Scientist: The target is an SCP2 sterol-binding domain-containing protein from Hyphomicrobiales. Its site is largely helical, with hydrophobic side chains alongside several arginines and lysines. The binder is a nanobody, numbered sequentially rather than by an antibody scheme.

Target: MLEALPDIINHREGLVRRGQYVSLRFLVEIGEHAFLIDIDKGRVASVQKGPFVMPSWTFALRAASDSWARFFEAVPAPGYHDLFALLKSRHLKIEGNLHPFMANLRYFKEIFSAVREEVNT

Starting nanobody: QWQLVESGGGLVQAGGSLRLSCTASGFTFSDAVMAWYRQTAGNEREWVAFIFAGGITTYAKSVKGRFTISRDNAKNTVYLQMNSLKPEDTAVYYCATPREDYPDDPDNFYWGQGTPVTVSS

The predicted pose of the binder on its target:
Amino acid sequence: MLEALPDIINHREGLVRRGQYVSLRFLVEIGEHAFLIDIDKGRVASVQKGPFVMPSWTFALRAASDSWARFFEAVPAPGYHDLFALLKSRHLKIEGNLHPFMANLRYFKEIFSAVREEVNT
Amino acid sequence: QWQLVESGGGLVQAGGSLRLSCTASGFTFSDAVMAWYRQTAGNEREWVAFIFAGGITTYAKSVKGRFTISRDNAKNTVYLQMNSLKPEDTAVYYCATPREDYPDDPDNFYWGQGTPVTVSS
Repeated sequence: MLEALPDIINHREGLVRRGQYVSLRFLVEIGEHAFLIDIDKGRVASVQKGPFVMPSWTFALRAASDSWARFFEAVPAPGYHDLFALLKSRHLKIEGNLHPFMANLRYFKEIFSAVREEVNT
Repeated sequence: QWQLVESGGGLVQAGGSLRLSCTASGFTFSDAVMAWYRQTAGNEREWVAFIFAGGITTYAKSVKGRFTISRDNAKNTVYLQMNSLKPEDTAVYYCATPREDYPDDPDNFYWGQGTPVTVSS
């Protein structure tokens, strides 16, 4: 799923342009699995699957596999439809330097929407 | 119209305390993520704290343990309690909220006018 991010994201020219000021690494934890995602000026440069030894990132998004699975349904239930809904329900934990995430919120939300679209086609 | 109005800034000696307030209008406050940022002359705005709709708070390392962000949804107000102030905390403090309409602006925030805080040694 996340390992396909370069293929899912990098040809979507409007989305890449929206993230043109985003160059960072962030972590997504899906249950026991962790993924380090490198963004370079809006393009997904790499996705590395854990386990990791002493990894670093700007910010992290962590949730159980079941929570992500419900989030990625084609029509998610209330409470699972949006990253902030997951946070409010305590299914999602966020940590780190959240400024670039919040400053580029539409970009990051559209990345997750693109994954949802792809996994349901 | 979106409005964010900060107040409570002023001059305080090192080790002292101030409480900043920000009153919001023009959006549904109880659902919004609210933030404090600060800016010194010649530098970009620096993130200080976020408070999410569910009451989860996050802080920059430089202020954690000294500053507390809080909200009163009945008054459409977010606060920043600043304790153990240092001269390095001298800045213009801004209230902010992410834009829900996802404009084509890379900052994606609405900003208040700012309230200046000076911490003398």

How do they meet?

Colleague: All structures and binding outcomes here are computational estimates, not measurements. The nanobody's CDR2 loop lies against target F84, L87, I94, L98 and M102, while framework residues Y37 and W47 meet target H99. CDR3 reaches from target M102 and A103 across to R18, Y21 and R106.

Scientist: True or false: the CDR3 swaps Y102→R, D104→W and F109→V together change binding very little.

Colleague: False; predicted binding deteriorates sharply. Originally, Y102 rests against target R106, D104 forms a salt bridge with target R18, and F109 covers target M102 and A103. The mutant cannot be placed reliably, so its contacts are unknown. Lost hydrophobic coverage or added positive charge near arginines could be responsible.

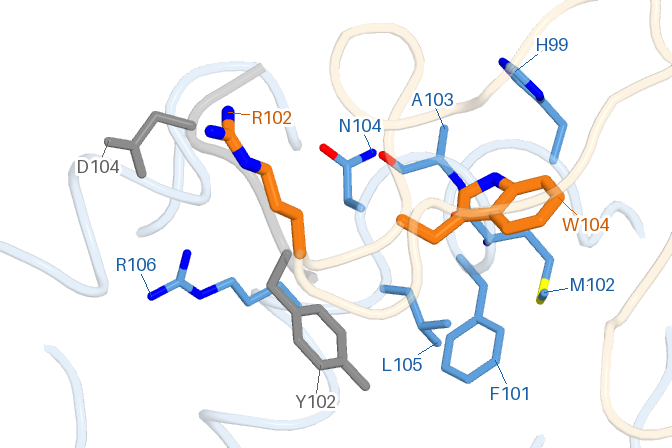
D104→W and Y102→R laid onto the earlier pose, with old side chains gray, new ones orange, and target residues including A103 and R106 blue. Here and below, any dashes link polar atoms that lie close in one sampled model; some don't hold up in repeat predictions, and the text doesn't count them.

Scientist: Is binding enhanced by Y102→L alone?

Colleague: No, it is predicted to be essentially unaltered. Leucine gives up the tyrosine's contact with target R106, and binder N108 loses its hydrogen bond to the backbone of target A103. Neither interaction seems essential. The starting design remains the current lead.

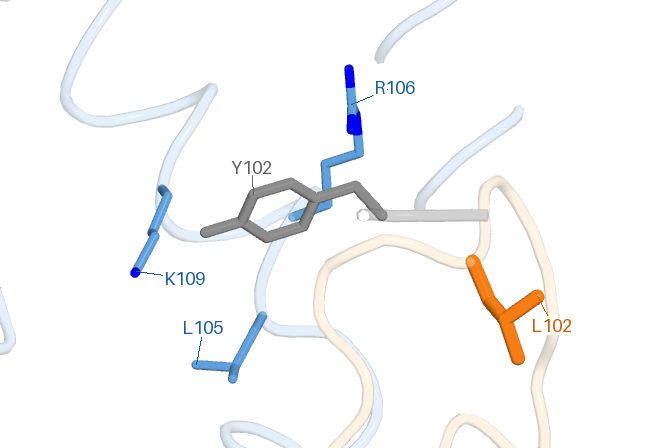
Y102→L with target L105, R106 and K109.

Scientist: Assuming a mutant with D105→G in CDR3 were built, would it beat the current lead?

Colleague: Most likely, yes; predicted binding improves, and it becomes the current lead. The aspartate has no stable target contact, while glycine just grazes target Y21, A103 and N104. Such light contacts explain little, but removing a charge or freeing the backbone may help the loop settle.

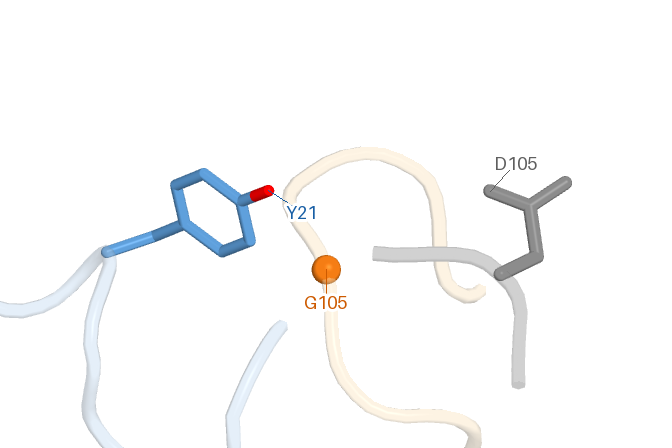
D105→G near target Y21, with the old binder laid onto the new pose.

Scientist: True or false: adding F50→D and I56→V in CDR2, with D104→A in CDR3, makes little difference.

Colleague: True, as modelled, so the lead stays. F50 sits against target L98, H99 and M102, whereas aspartate only brushes L98 and M102. V56 keeps the contacts with target L87 and R90, and A104 still meets target R18 without the salt bridge. Binder T58 loses target I94, but W47 gains target L98 and E100 gains target K109, which may offset the losses.

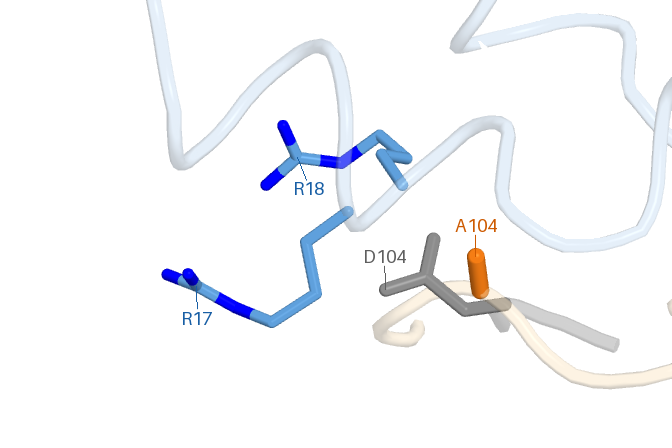
D104→A with target R17 and R18.

Scientist: Is binding enhanced by combining I56→V with D104→Y and N108→D in CDR3?

Colleague: No, the prediction is about level. Valine again preserves the contacts with target L87 and R90. Y104 trades the salt bridge for packing against target R17 and R18, while D108 loses the asparagine's hydrogen bond and packing with target A103. An aromatic ring can lie along an arginine, so it may stand in for the charge pair.

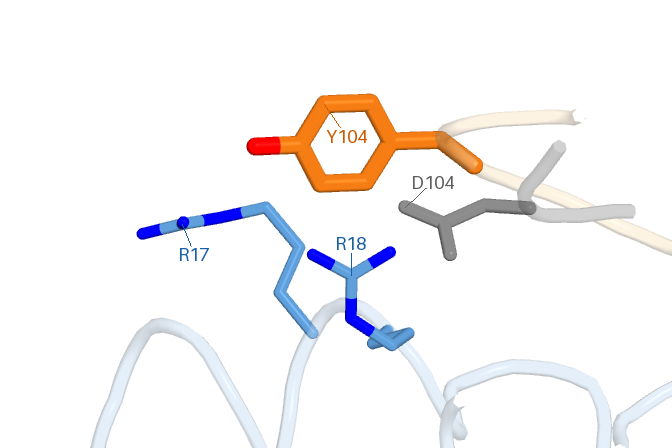
D104→Y with target R17 and R18.

Scientist: If D101→E were made in CDR3, would it outdo the current lead?

Colleague: Probably not; they are expected to be even. Aspartate only skims target R106, and the longer glutamate finds no lasting partner. Extra reach does not produce a salt bridge here.

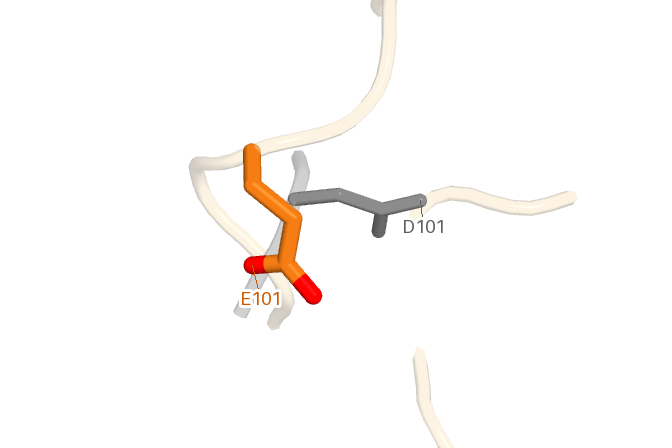
D101→E, with no target residue close enough to be drawn.

Scientist: True or false: I56→K and T58→W in CDR2, plus F109→G, leave binding much the same.

Colleague: False; computed binding is far worse. In the lead, I56 contacts target L87 and R90, T58 contacts target I94, and F109 covers target M102 and A103. No dependable arrangement emerges for the mutant. Lysine might repel target R90, tryptophan might crowd its neighbours, and glycine removes a whole ring, but their effects cannot be separated.

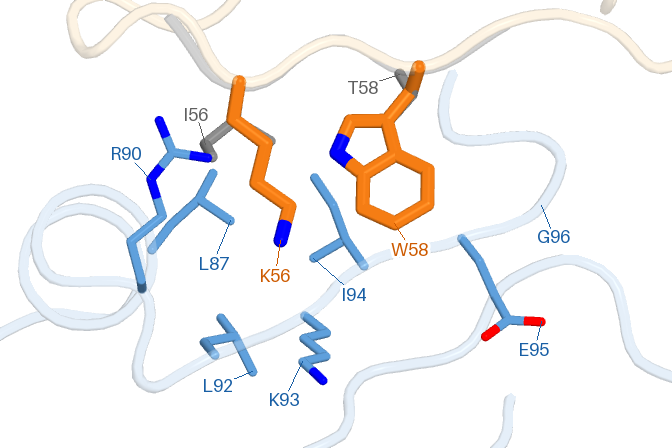
T58→W and I56→K laid onto the earlier pose, with target residues including L87, R90 and I94.

Scientist: Does N108→I enhance binding?

Colleague: No, predicted binding is essentially unchanged. Isoleucine still rests against target A103, though its side chain cannot make the asparagine's hydrogen bond to that backbone. Again the bond appears dispensable.

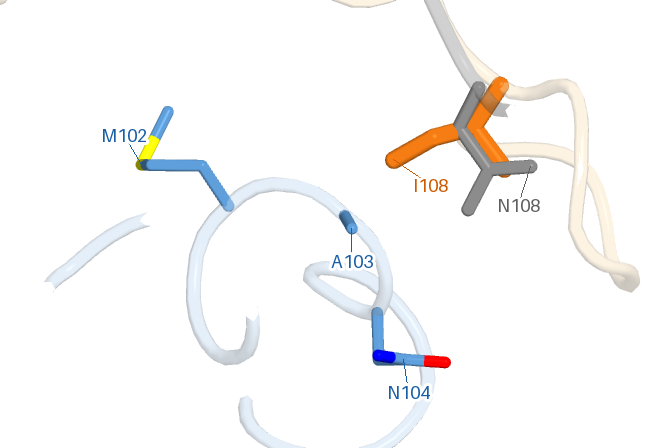
N108→I with target M102, A103 and N104.

Scientist: Suppose Y102→E were built. Would it bind better than the current lead?

Colleague: Probably not; the prediction is a tie. In this lead, the tyrosine only brushes target R18 and R106, and glutamate keeps a faint contact with R106. Its charge suits the arginines in principle, but no salt bridge forms.

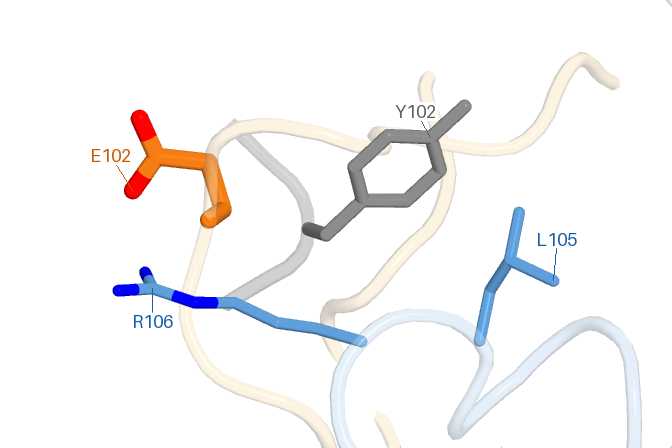
Y102→E with target L105 and R106.

Scientist: True or false: I56→L, together with P106→K and N108→L in CDR3, hardly affects binding.

Colleague: False; modelled binding deteriorates. Position 56 shifts from target L87 and R90 to target I94, which binder T58 no longer contacts. K106 loses the proline's packing against target Y21, and L108 merely grazes target A103 and N104, without the hydrogen bond. Since isoleucine is tolerated at 108, the other two swaps look likelier causes, though neither is isolated.

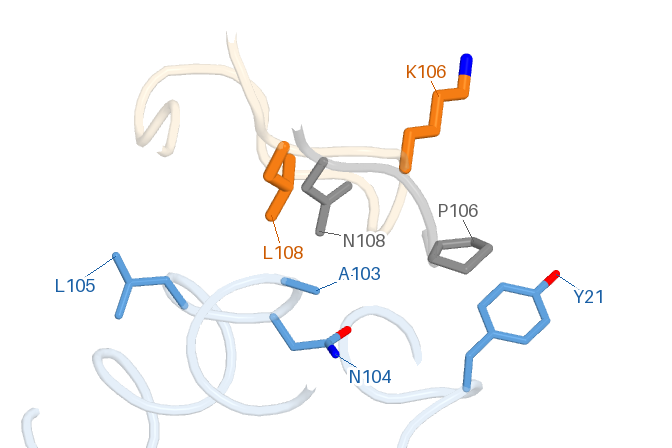
N108→L and P106→K with target Y21, A103, N104 and L105.

Scientist: Is binding enhanced by F50→V and F52→Y in CDR2, along with F109→M?

Colleague: No, it is predicted to be greatly diminished. All three phenylalanines meet target M102 in the lead, and F52 also lies against target F84, L87 and I94. The mutant has no trustworthy placement. Removing two rings and bringing a hydroxyl to this hydrophobic patch plausibly spoils the fit.

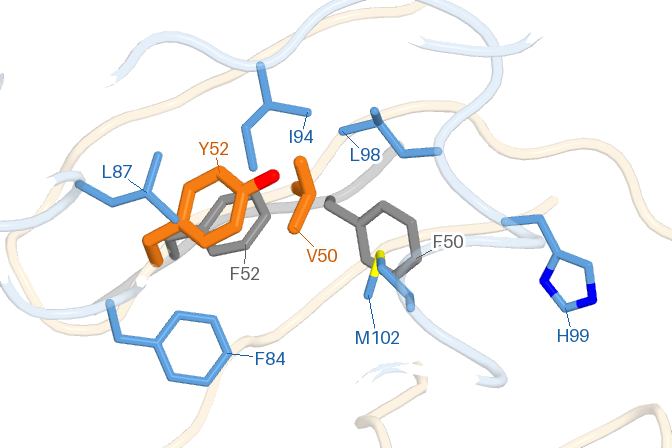
F52→Y and F50→V with target F84, L87, I94, L98, H99 and M102.

Scientist: Assuming T58→Y were built, would it beat the current lead?

Colleague: Most likely, yes; it is predicted to bind better and joins D105→G in the current lead. Threonine contacts only target I94. Tyrosine keeps that contact, reaches target L98 and hydrogen-bonds to the I94 backbone, so a ring with a polar tip seems well suited to this strand.

Elsewhere, hydrogen bonds appear from binder W47 to target N97, from D107 to target H99, and between the backbones of N108 and target A103. Binder V33, F50 and F52 each lose some packing, so the gain may reflect a wider adjustment too.

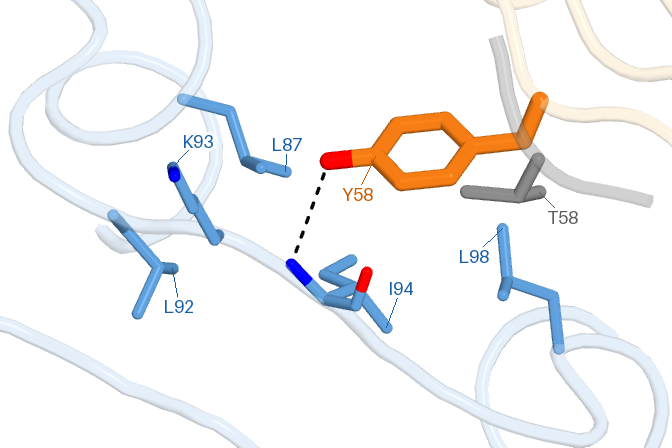
T58→Y with target L87, L92, K93, I94 and L98.

Scientist: True or false: G55→D in CDR2, with D104→G and D107→Y in CDR3, changes binding very little.

Colleague: False; predicted binding improves, and all three enter the current lead. Position 55 has no stable target contact either way, and Y107 gives up the aspartate's hydrogen bond to target H99. D104 by now only grazes target Y21, while glycine lightly touches target R18, Y21, A103 and N104.

The loop's contacts rearrange: binder G105 takes over from N108 in bonding to the backbone of target A103, and P103 replaces P106 against target Y21. Binder V33 also regains target M102. Added flexibility may let CDR3 sit better, but no single swap can take the credit.

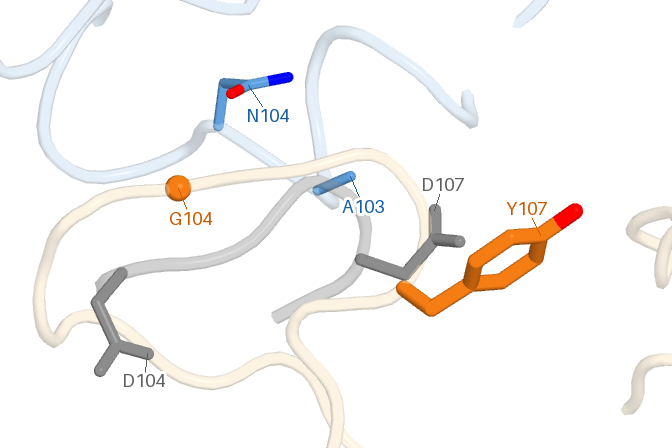
D104→G and D107→Y near target A103 and N104, with the old binder laid onto the new pose.

Scientist: Is binding enhanced by D31→E in CDR1?

Colleague: No, it is computed to be essentially unaltered. Aspartate has no steady partner, whereas glutamate forms a salt bridge with target K88. The cost of shedding water and ordering two flexible side chains may cancel the attraction.

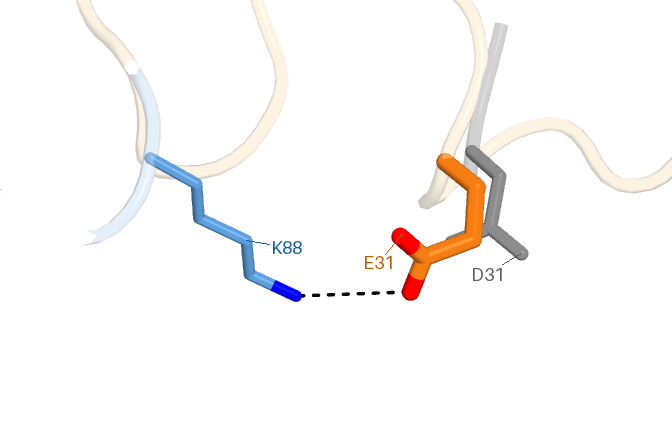
D31→E with target K88.

Scientist: If Y102→E were built on this newer lead, would it come out ahead?

Colleague: Probably not; they are predicted to be even. Tyrosine now lies against target R18, and glutamate keeps that contact while adding a salt bridge. However, binder P103 loses target Y21, and G105 loses its backbone bond to target A103, which may balance the gain.

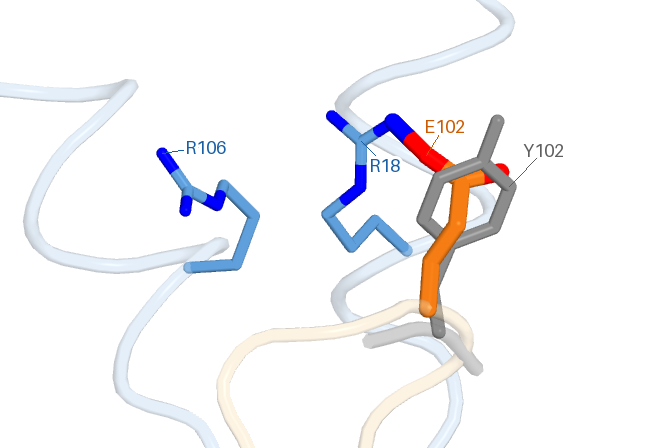
Y102→E with target R18 and R106.

Scientist: True or false: A53→E in CDR2 makes little difference to binding.

Colleague: True, according to the prediction. Alanine scarcely reaches target K88, while glutamate lies against it and forms a salt bridge. As with binder position 31, pairing with this lysine brings no evident benefit, and the lead stays.

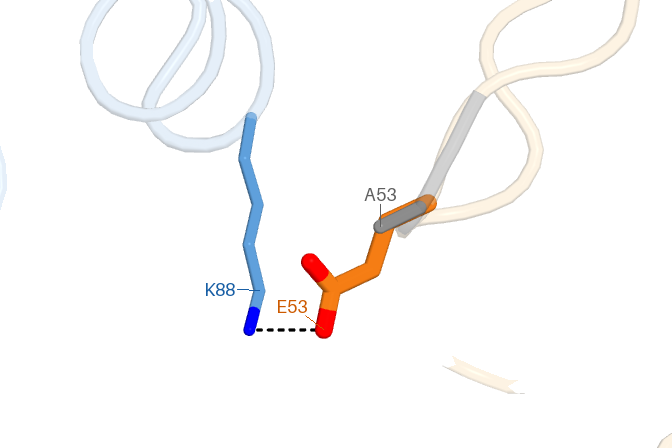
A53→E with target K88.

Scientist: Which design is best overall?

Colleague: The one carrying G55→D, T58→Y, D104→G, D105→G and D107→Y. It is predicted to bind far better than the start, with a confidently modelled interface.

Final nanobody: QWQLVESGGGLVQAGGSLRLSCTASGFTFSDAVMAWYRQTAGNEREWVAFIFAGDITYYAKSVKGRFTISRDNAKNTVYLQMNSLKPEDTAVYYCATPREDYPGGPYNFYWGQGTPVTVSS

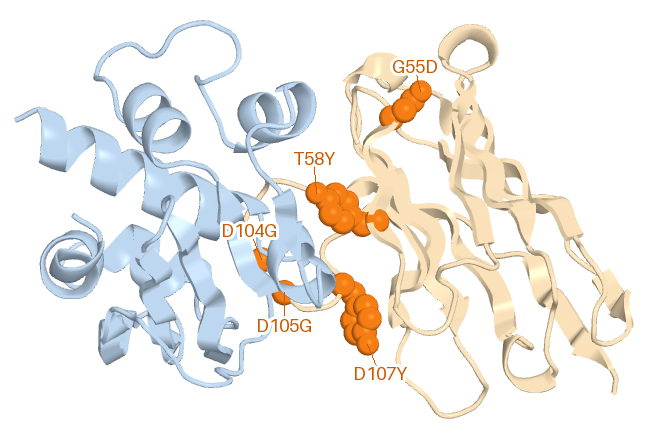
The whole final complex, with the target pale blue, the binder pale orange, and side chains that differ from the start as orange spheres.

Scientist: What does this target want from a binder?

Colleague: The predictions favor hydrophobic, largely aromatic coverage of target F84, L87, I94, L98 and M102, supplied by binder V33, F50, F52, Y58 and F109. Tyrosine at 58 helps on its own, combining packing with a hydrogen bond to the target backbone. Isoleucine or valine at 56 keeps contact with target L87 and R90, while framework Y37 and W47 hydrogen-bond to target H99 and N97, respectively.

In CDR3, they favor glycine at 105, whose backbone ends up bonded to target A103 and N104. Glycine at binder 104 is supported only in company with D55 and Y107. Extra salt bridges to target K88 or R18 offer no predicted advantage.

The main thing to avoid is replacing F109 alongside other interface residues. Every such mutant is predicted to bind far worse, although F109 is never swapped alone. Changing I56, P106 and N108 together also fares poorly, whereas losing F50 is tolerated in one combination. Overall, the predictions favor keeping F52 and F109 on the hydrophobic patch, extending that coverage with Y58, and letting the CDR3 backbone approach the target closely.